The target is an SCP2 domain-containing protein from Burkholderiales, possibly a single domain of a larger chain. Its site is mostly helical, with hydrophobic side chains bordered by arginines, and our binder is a 74-residue minibinder that faces it with two helices.

Target sequence: MKLYDEQWVSELARRAASDEVFQRKARGFDAIYQYVVKPPKESAGDKPFVWWIKFPEATVHGLGLHEKPSFTMTTSYEIFHDVLAGKTNAIVALTARRIFVAGDLLKLLRFTAAINRIVELMQGIPAEAEGGLGPIA

Starting binder: MSEEEKKIELISSVFSPYFALLNEMEIEGEGETEKFKELKKLVEKKYRAFIDDVEGVTEKDLKEFVNKFFKILN

The two are predicted to dock like this:
């Protein structure tokens, strides 16, 4: 499957919904989390990849912009790929503003363990990348 | 990883348990207590200060934060 497409988002949601480790770490993580990932540099004219998930349940998710997301994470294709490839830690990327957050960052940081686990789930989904980047999983 | 990013990771790892404790306190219904408000203010203020000046943060700074946290908690 292609990274950040509809099938990938659905698979992430399915894994998160059934992952007992994530569910335990995500107590109080109830919010709508929106992601905006810019296209690769080679495809700079293309539309961004946009999805949202209501964590921790994750059974409620969709493509495109949500009307009232609690958090919006915005970043480049390459930076998010670095996180998924294990080259950059997600919490470091958030703190160093390589992933921009619209929303209460300090409240989001209460859920570092849940964030790390959801990234681990993403890292486990076999996916092909664009822009000359290597596959995930 | 850059030296700055390594230090951000260290600071985040030191703060992670205290952020998690604040979350647990709020879930348990303690979010309106003066103790919670004081702990939250300390954690958030110190985290912002350290991240705004990562290169200036020392082990002494981190230890002082932890000590201050436990003085309020007790």
């Amino acid at each position: 499957m292609k990274l950040y497409d509809e099938q990938w988002v659905s698979e992430l949601a399915r894994r998160a919904a059934s992952d007992e480790v994530f569910q335990r770490k995500a107590r109080g993580f109830d919010a709508i989390y929106q992601y905006v990932v810019k296209p690769p540099k080679e495809s700079a004219g293309d539309k961004p990849f946009v999805w949202w998930i209501k964590f921790p349940e994750a059974t409620v998710h969709g493509l495109g912009l949500h009307e009232k997301p609690s958090f919006t994470m915005t970043t480049s294709y390459e930076i998010f790929h670095d996180v998924l490839a294990g080259k950059t830690n997600a919490i470091v990327a958030l703190t160093a503003r390589r992933i921009f957050v619209a929303g209460d960052l300090l409240k989001l940081l209460r859920f570092t363990a849940a964030i790390n686990r959801i990234v681990e789930l993403m890292q486990g989904i076999p996916a092909e990348a664009e822009g000359g980047l290597g596959p995930i999983a | 990883m850059s030296e700055e990013e390594k230090k951000i990771e260290l600071i985040s790892s030191v703060f992670s348990p205290y952020f998690a404790l604040l979350n647990e306190m709020e879930i348990e219904g303690e979010g309106e207590t003066e103790k919670f408000k004081e702990l939250k203010k300390l954690v958030e203020k110190k985290y912002r200060a350290f991240i705004d000046d990562v290169e200036g943060v020392t082990e002494k700074d981190l230890k002082e934060f932890v000590n201050k946290f436990f003085k309020i908690l007790n």

Plausible as they may seem, all the structures and binding effects here are computed, not measured. Every trial mutates the best binder so far, which we call the parent sequence.

## Trial 1: I8E

We begin in the binder's first helix, where Ile8 rests against the target's Val92 and Thr95. The predicted effect of I8E is that binding gets weaker. No reliable pose emerges, and I suspect a charged carboxylate is a poor partner for this largely nonpolar surface.

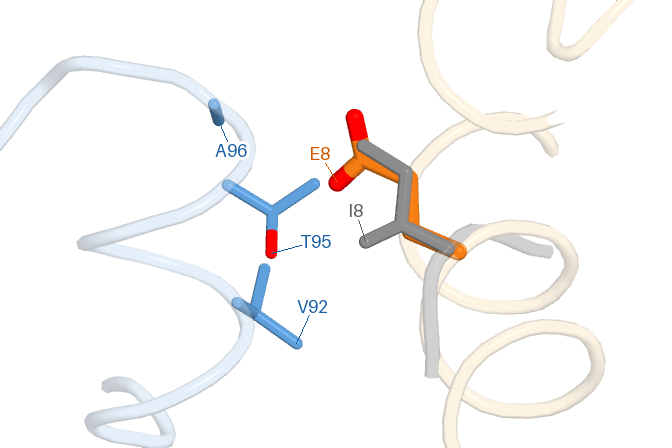
I8E, overlaid on the parent pose near Val92, Thr95 and Ala96, with the old side chain gray, the new one orange and target residues blue. The close-ups each come from a single predicted structure, whose polar contacts are dashed; a bond that most other predictions lack is treated as absent in the text.

## Trial 2: F36Q

Phe36, in the second helix, only grazes target Arg110. F36Q is classed as a mutation predicted to reduce affinity, and its pose is uncertain. So faint a contact explains little; perhaps the ring supports the binder's own fold.

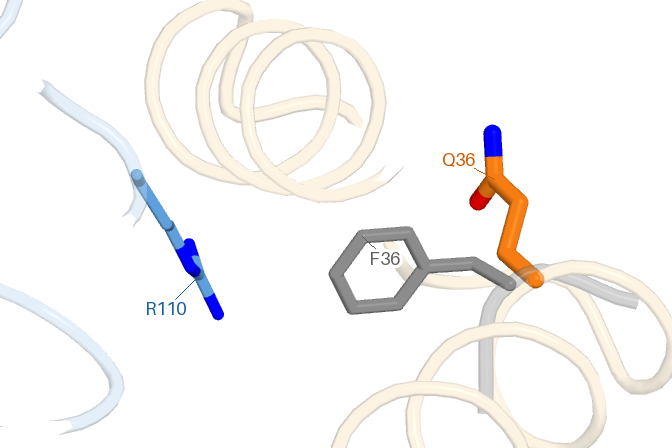
F36Q, overlaid on the parent pose beside target Arg110.

## Trial 3: S12M

Back in the first helix, Ser12 scarcely reaches the target's Ile91 and Thr95. Following S12M, the binder is predicted to bind much more tightly. Met12 packs against both, its long, flexible side chain probably filling space that serine leaves empty. Nearby, binder Phe19 gains target Leu106 while binder Arg48 loses it, and binder Tyr47 trades its hydrogen bond to target Thr95 for packing. We carry S12M forward.

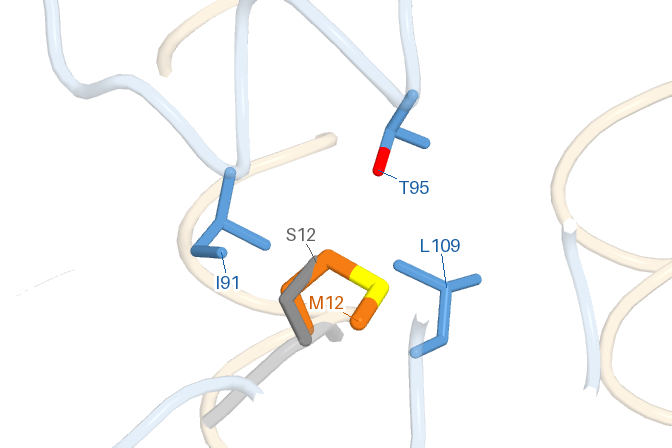
S12M with target Ile91, Thr95 and Leu109.

## Trial 4: F19R and E44Q

Phe19 lies against the target's Leu106, Leu109 and Arg110, and Glu44, in the second helix, also meets Leu106. Together, F19R and E44Q are a large predicted loss for binding, with no dependable pose. A positive charge among leucines and beside an arginine looks costly, though we cannot separate the two mutations.

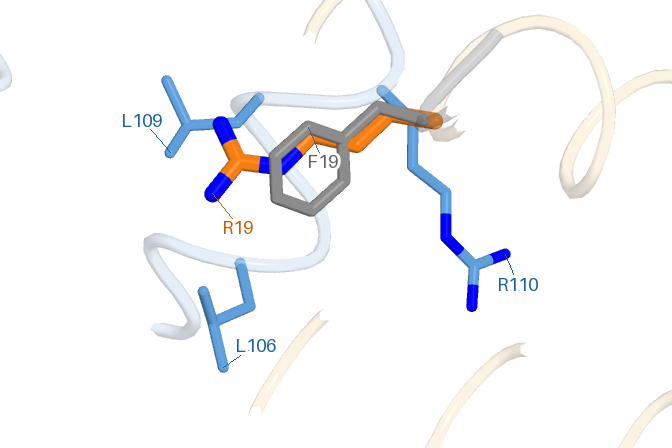
F19R, overlaid on the parent pose with target Leu106, Leu109 and Arg110.

## Trial 5: I27V

The binder's Ile27, late in the first helix, leans on the target's Arg27. The expected effect of I27V is that binding stays about the same. Valine keeps the contact, so the extra carbon seems dispensable. The parent sequence stands.

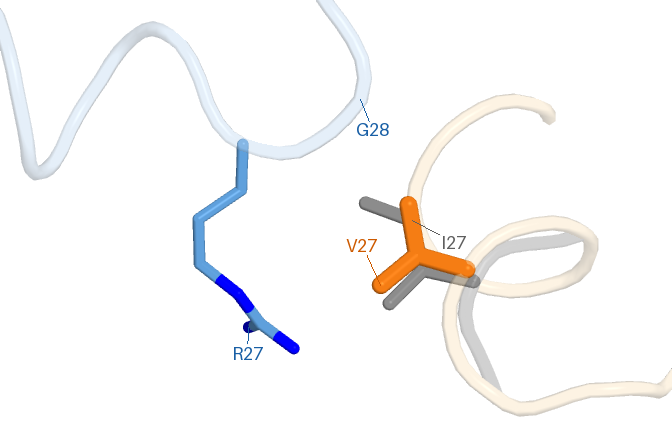
I27V beside target Arg27 and Gly28.

## Trial 6: R48Y

Arg48, in the second helix, now just brushes target Leu106. The prediction classes R48Y as strongly affinity-reducing. No convincing pose forms; a rigid ring may fit badly here, but the original contact is too slight to tell us.

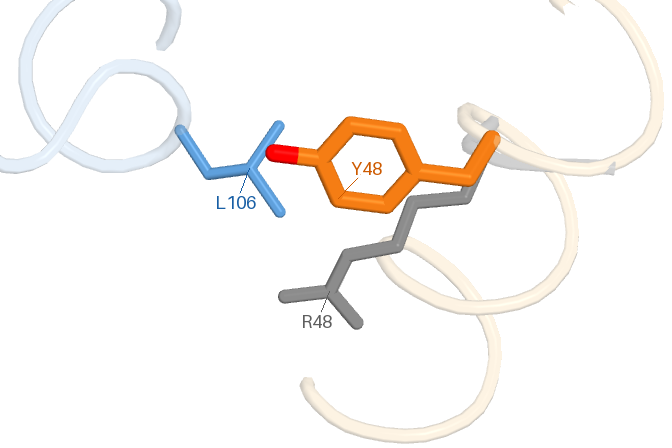
R48Y near target Leu106.

## Trial 7: S16L

Ser16, midway along the first helix, sits against target Thr112. After S16L, the binder is expected to hold far less tightly. The complex cannot be placed with confidence, possibly because leucine needs more room than this spot offers.

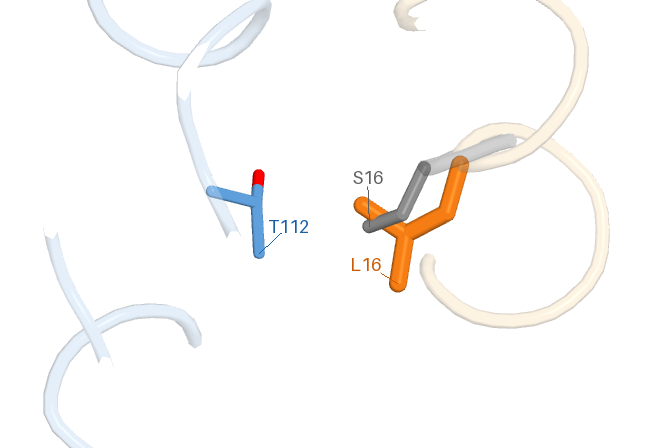
S16L, overlaid on the parent pose at target Thr112.

## Trial 8: E26A

Glu26, in the first helix, forms a salt bridge with target Arg110. E26A is a major loss for predicted binding. Alanine hardly reaches the arginine, and binder Arg48 returning to target Leu106 does not compensate. The charge pairing appears to matter.

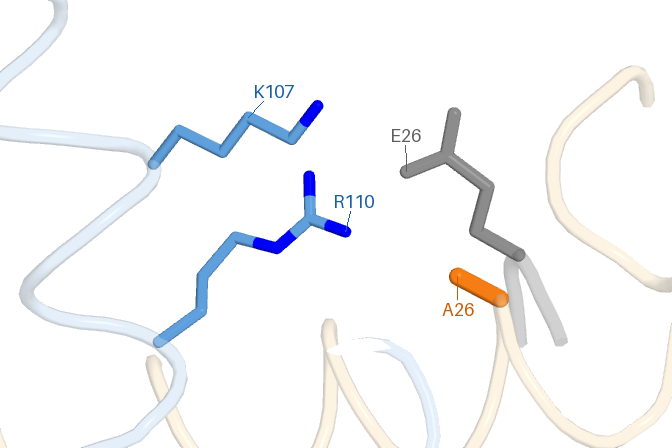
E26A with target Lys107 and Arg110.

## Trial 9: N23G

A turn earlier, Asn23 hydrogen-bonds to the backbone of target Arg27 and packs against target Arg110 and Phe111. The modelled effect of N23G is that binding gets much weaker. Glycine keeps only a trace of contact with Arg110. Binder Arg48 regains target Leu106, but binder Glu5 and Ile8 slip off target Val92. In this parent sequence, asparagine may help seat the whole helix.

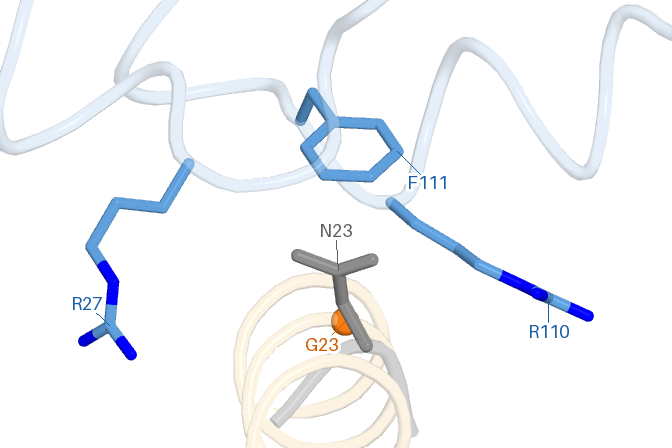
N23G with target Arg27, Arg110 and Phe111.

## Trial 10: F19V and L22H

Phe19 covers the target's Leu106, Leu109 and Arg110, while nearby Leu22 only skims Arg110. The F19V and L22H mutant falls firmly in the class predicted to lower affinity, and its pose is unresolved. Valine probably cannot span the surface the ring covers, although histidine may share the blame.

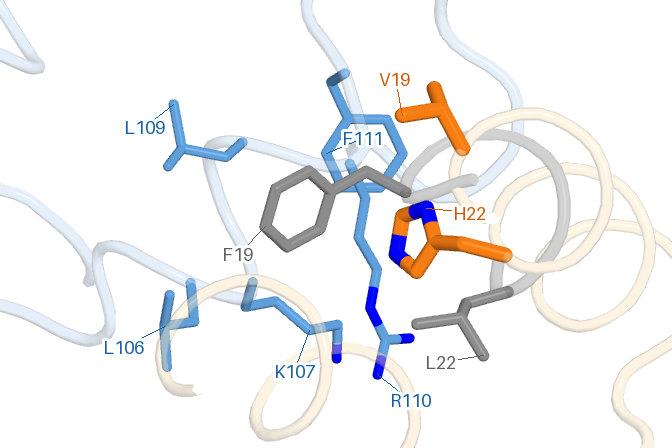
F19V and L22H, overlaid on the parent pose around target Leu106, Leu109 and Arg110.

## Trial 11: A20I and I51V

Ala20, in the first helix, lightly touches target Arg110, and Ile51, in the second, packs against target Thr95. Following A20I and I51V, binding is predicted to tighten. Ile20 settles against target Thr112, and Val51 still meets Thr95. Binder Glu5 shifts its packing from target Val92 to Arg98, and binder Lys40 moves away from the like charge of Arg110. Added nonpolar contact could explain the gain, but neither mutation is tested alone. Both join the parent sequence.

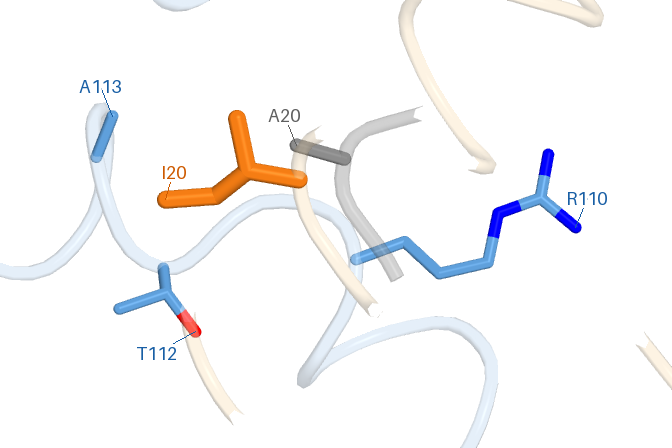
A20I with target Arg110, Thr112 and Ala113.

## Trial 12: E5D, E9Q and E26D

Glu5 and Glu26 form salt bridges with target Arg98 and Arg110 respectively, and Glu9 rests on target Val92. The combination of E5D, E9Q and E26D is a predicted loss for binding. Both bridges survive and Gln9 still meets Val92, while Asp5 moves its packing from Arg98 to Val92 and binder Lys40 again approaches Arg110. Shorter acids may pair less comfortably, but the contacts offer no clear explanation.

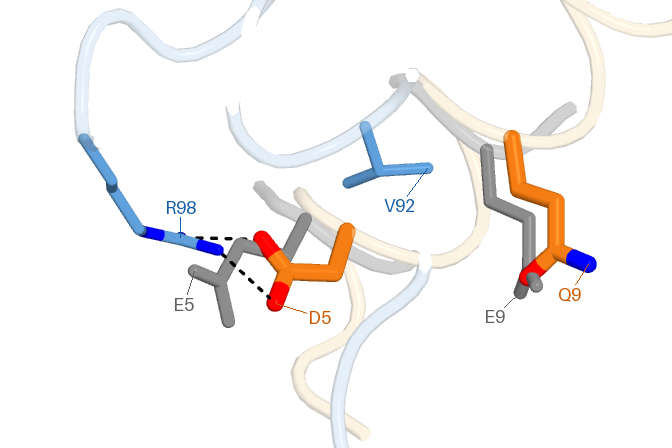
E5D and E9Q beside target Val92 and Arg98.

## Trial 13: I8F and F19V

Ile8 now touches the target's Val92, Thr95 and Ala96, and Phe19 still covers Leu106, Leu109 and Arg110. The predicted effect of I8F with F19V is that binding gets far weaker, without a trustworthy pose. One ring may crowd its site while removing the other leaves a gap; either could be responsible.

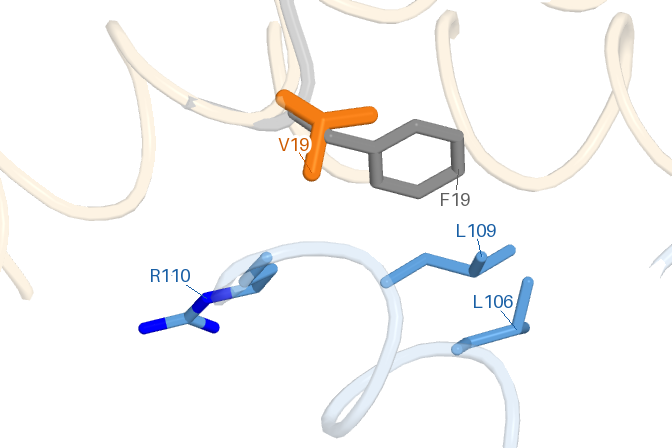
F19V, overlaid on the parent pose with target Leu106, Leu109 and Arg110.

## Trial 14: E26D and I27Q

Binder Glu26 pairs with target Arg110, and binder Ile27 lies along target Arg27. The E26D and I27Q mutant is classed as sharply reducing computed affinity, and no firm pose results. Aspartate keeps the bridge in trial 12, so I suspect the polar glutamine, or the two together.

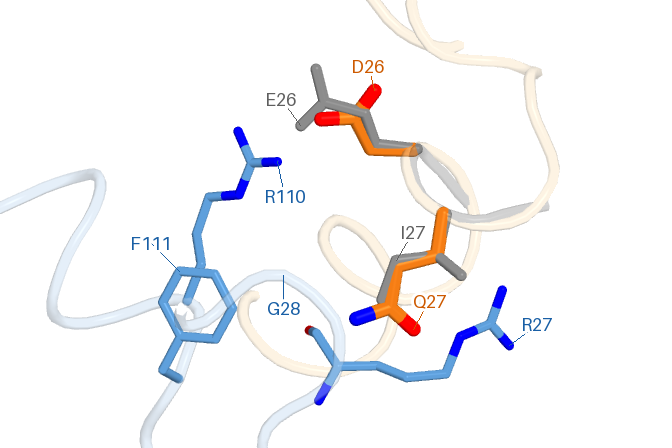
E26D and I27Q, overlaid on the parent pose near target Arg27, Arg110 and Phe111.

## Trial 15: N23G and I27V

Asn23 still packs against target Arg110 and Phe111, though without its earlier hydrogen bond, and binder Ile27 touches target Arg27. Following N23G and I27V, the binder is expected to bind more tightly. Val27 keeps its contact, and Gly23 only grazes Arg110. That arginine now packs against binder Leu22 and forms a salt bridge with binder Glu44, although binder Lys40 also draws close.

Why does glycine fare differently than in trial 9? Perhaps asparagine now has less to offer, and removing it lets Arg110 find other partners. Both the background and the accompanying mutation differ, so we cannot be sure. We keep the pair.

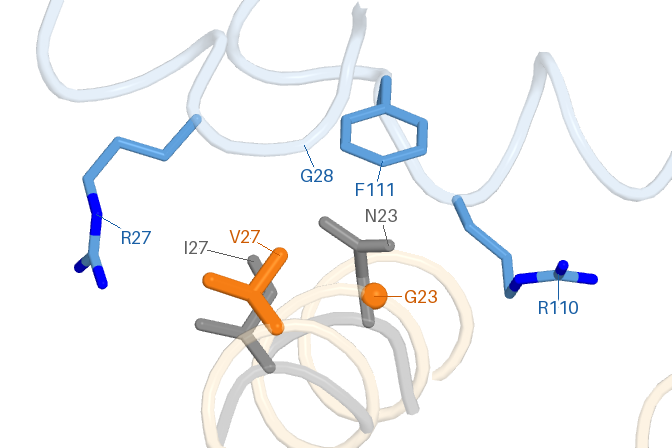
N23G and I27V with target Arg27, Gly28, Arg110 and Phe111.

## Trial 16: M12F and E44K

Met12 packs against target Ile91 and Thr95, while Glu44 touches target Leu106 and bridges to Arg110. M12F with E44K is a heavy predicted loss for binding, leaving the pose in doubt. Lysine would turn attraction into repulsion, and phenylalanine may be too rigid for methionine's place.

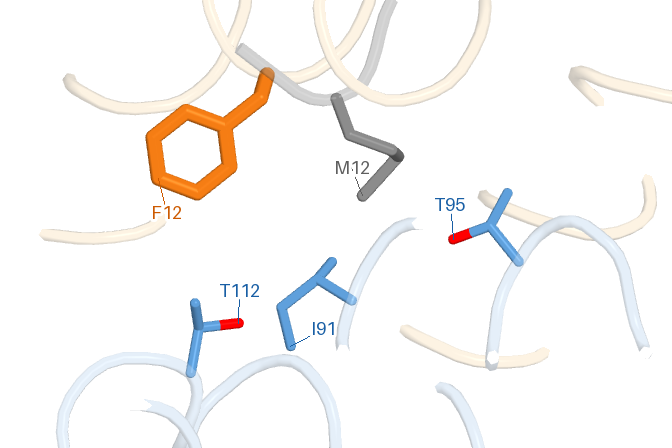
M12F, overlaid on the parent pose with target Ile91, Thr95 and Thr112.

## Trial 17: F15L, Y18A and E30L

Phe15 and Tyr18, in the first helix, and Glu30, in the following loop, make no lasting contact with the target. The computed effect of F15L, Y18A and E30L is that binding gets stronger. Their replacements make no steady contact either, so any benefit is presumably indirect, perhaps through the binder's fold. All three are carried forward.

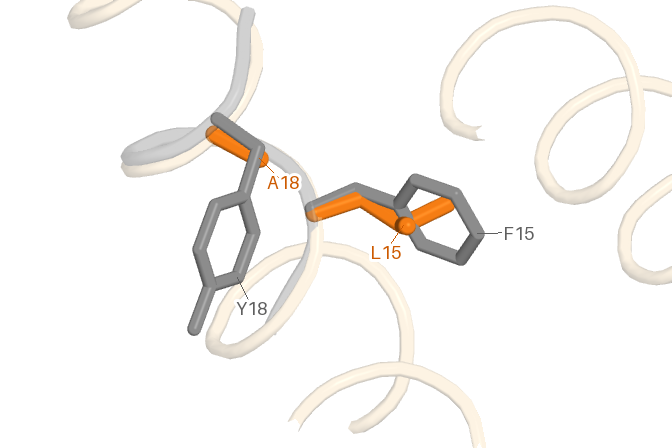
F15L and Y18A, with no target residue near enough to draw.

## Trial 18: E9S

Glu9 rests against target Val92. E9S is classed as roughly neutral for predicted affinity. Serine hardly reaches Val92, suggesting that this contact contributes little. The parent sequence keeps Glu9.

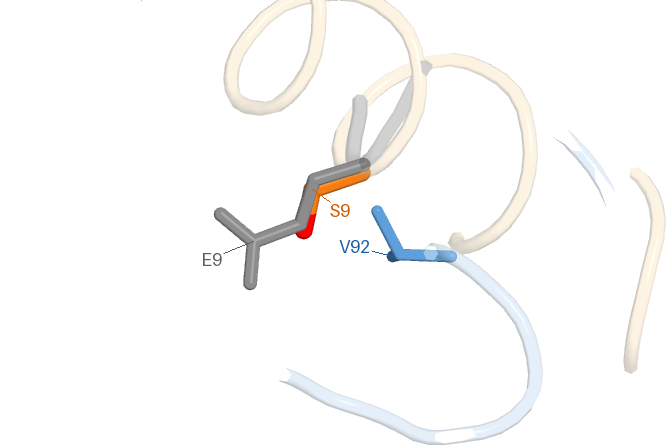
E9S beside target Val92.

## Trial 19: E9L and S16Q

Glu9 meets target Val92, and Ser16 now only brushes target Ile91 and Thr112. Following E9L and S16Q, predicted binding is much looser. Yet Leu9 keeps Val92, and Gln16 packs against both of serine's neighbors, so contacts alone do not explain it. Crowding at position 16 would fit trial 7, though Leu9 may contribute.

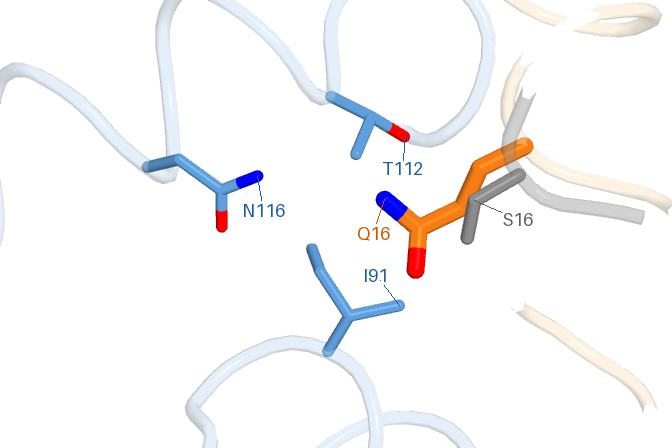
S16Q with target Ile91, Thr112 and Asn116.

## What the target wants

The best design comes from trial 17 and carries S12M, F15L, Y18A, A20I, N23G, I27V, E30L and I51V. Its modelled interface is confident, and its predicted binding is far better than the starting binder's.

Final binder: MSEEEKKIELIMSVLSPAFILLGEMEVEGLGETEKFKELKKLVEKKYRAFVDDVEGVTEKDLKEFVNKFFKILN

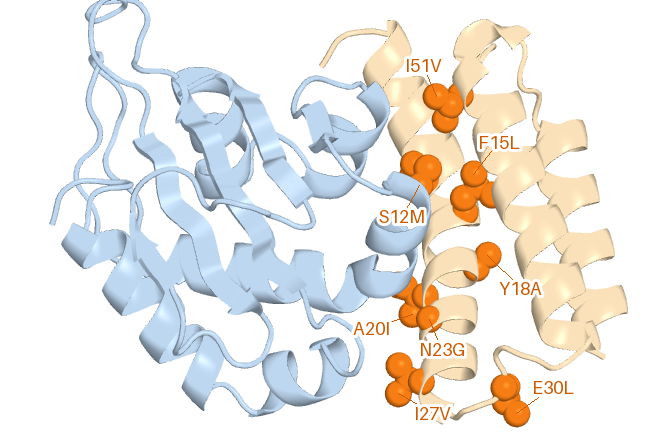
The final complex, with the target pale blue, the binder pale orange and side chains changed from the start as orange spheres.

The predictions favor a hydrophobic strip on the binder: Ile8 over target Val92, Thr95 and Ala96, a flexible Met12 against Ile91 and Thr95, and an aromatic Phe19 across Leu106, Leu109 and Arg110. Binder Ile20 extends the strip to target Thr112, while binder Tyr47 and Val51 support it from the second helix.

Around that strip, they favor acids facing the target's arginines: binder Glu26 and Glu44 at Arg110, Glu5 at Arg98 and Glu28 at Arg27. Binder position 27 accepts isoleucine or valine, position 9 tolerates serine, and glycine at 23 depends on context.

They argue against charge at binder position 8, a bulkier residue at 16, removing the acid at 26, glutamine at 36 and tyrosine at 48. With less certainty, since these mutations come only in combinations, they also discourage replacing Phe19 or adding positive charge near the target's Arg110.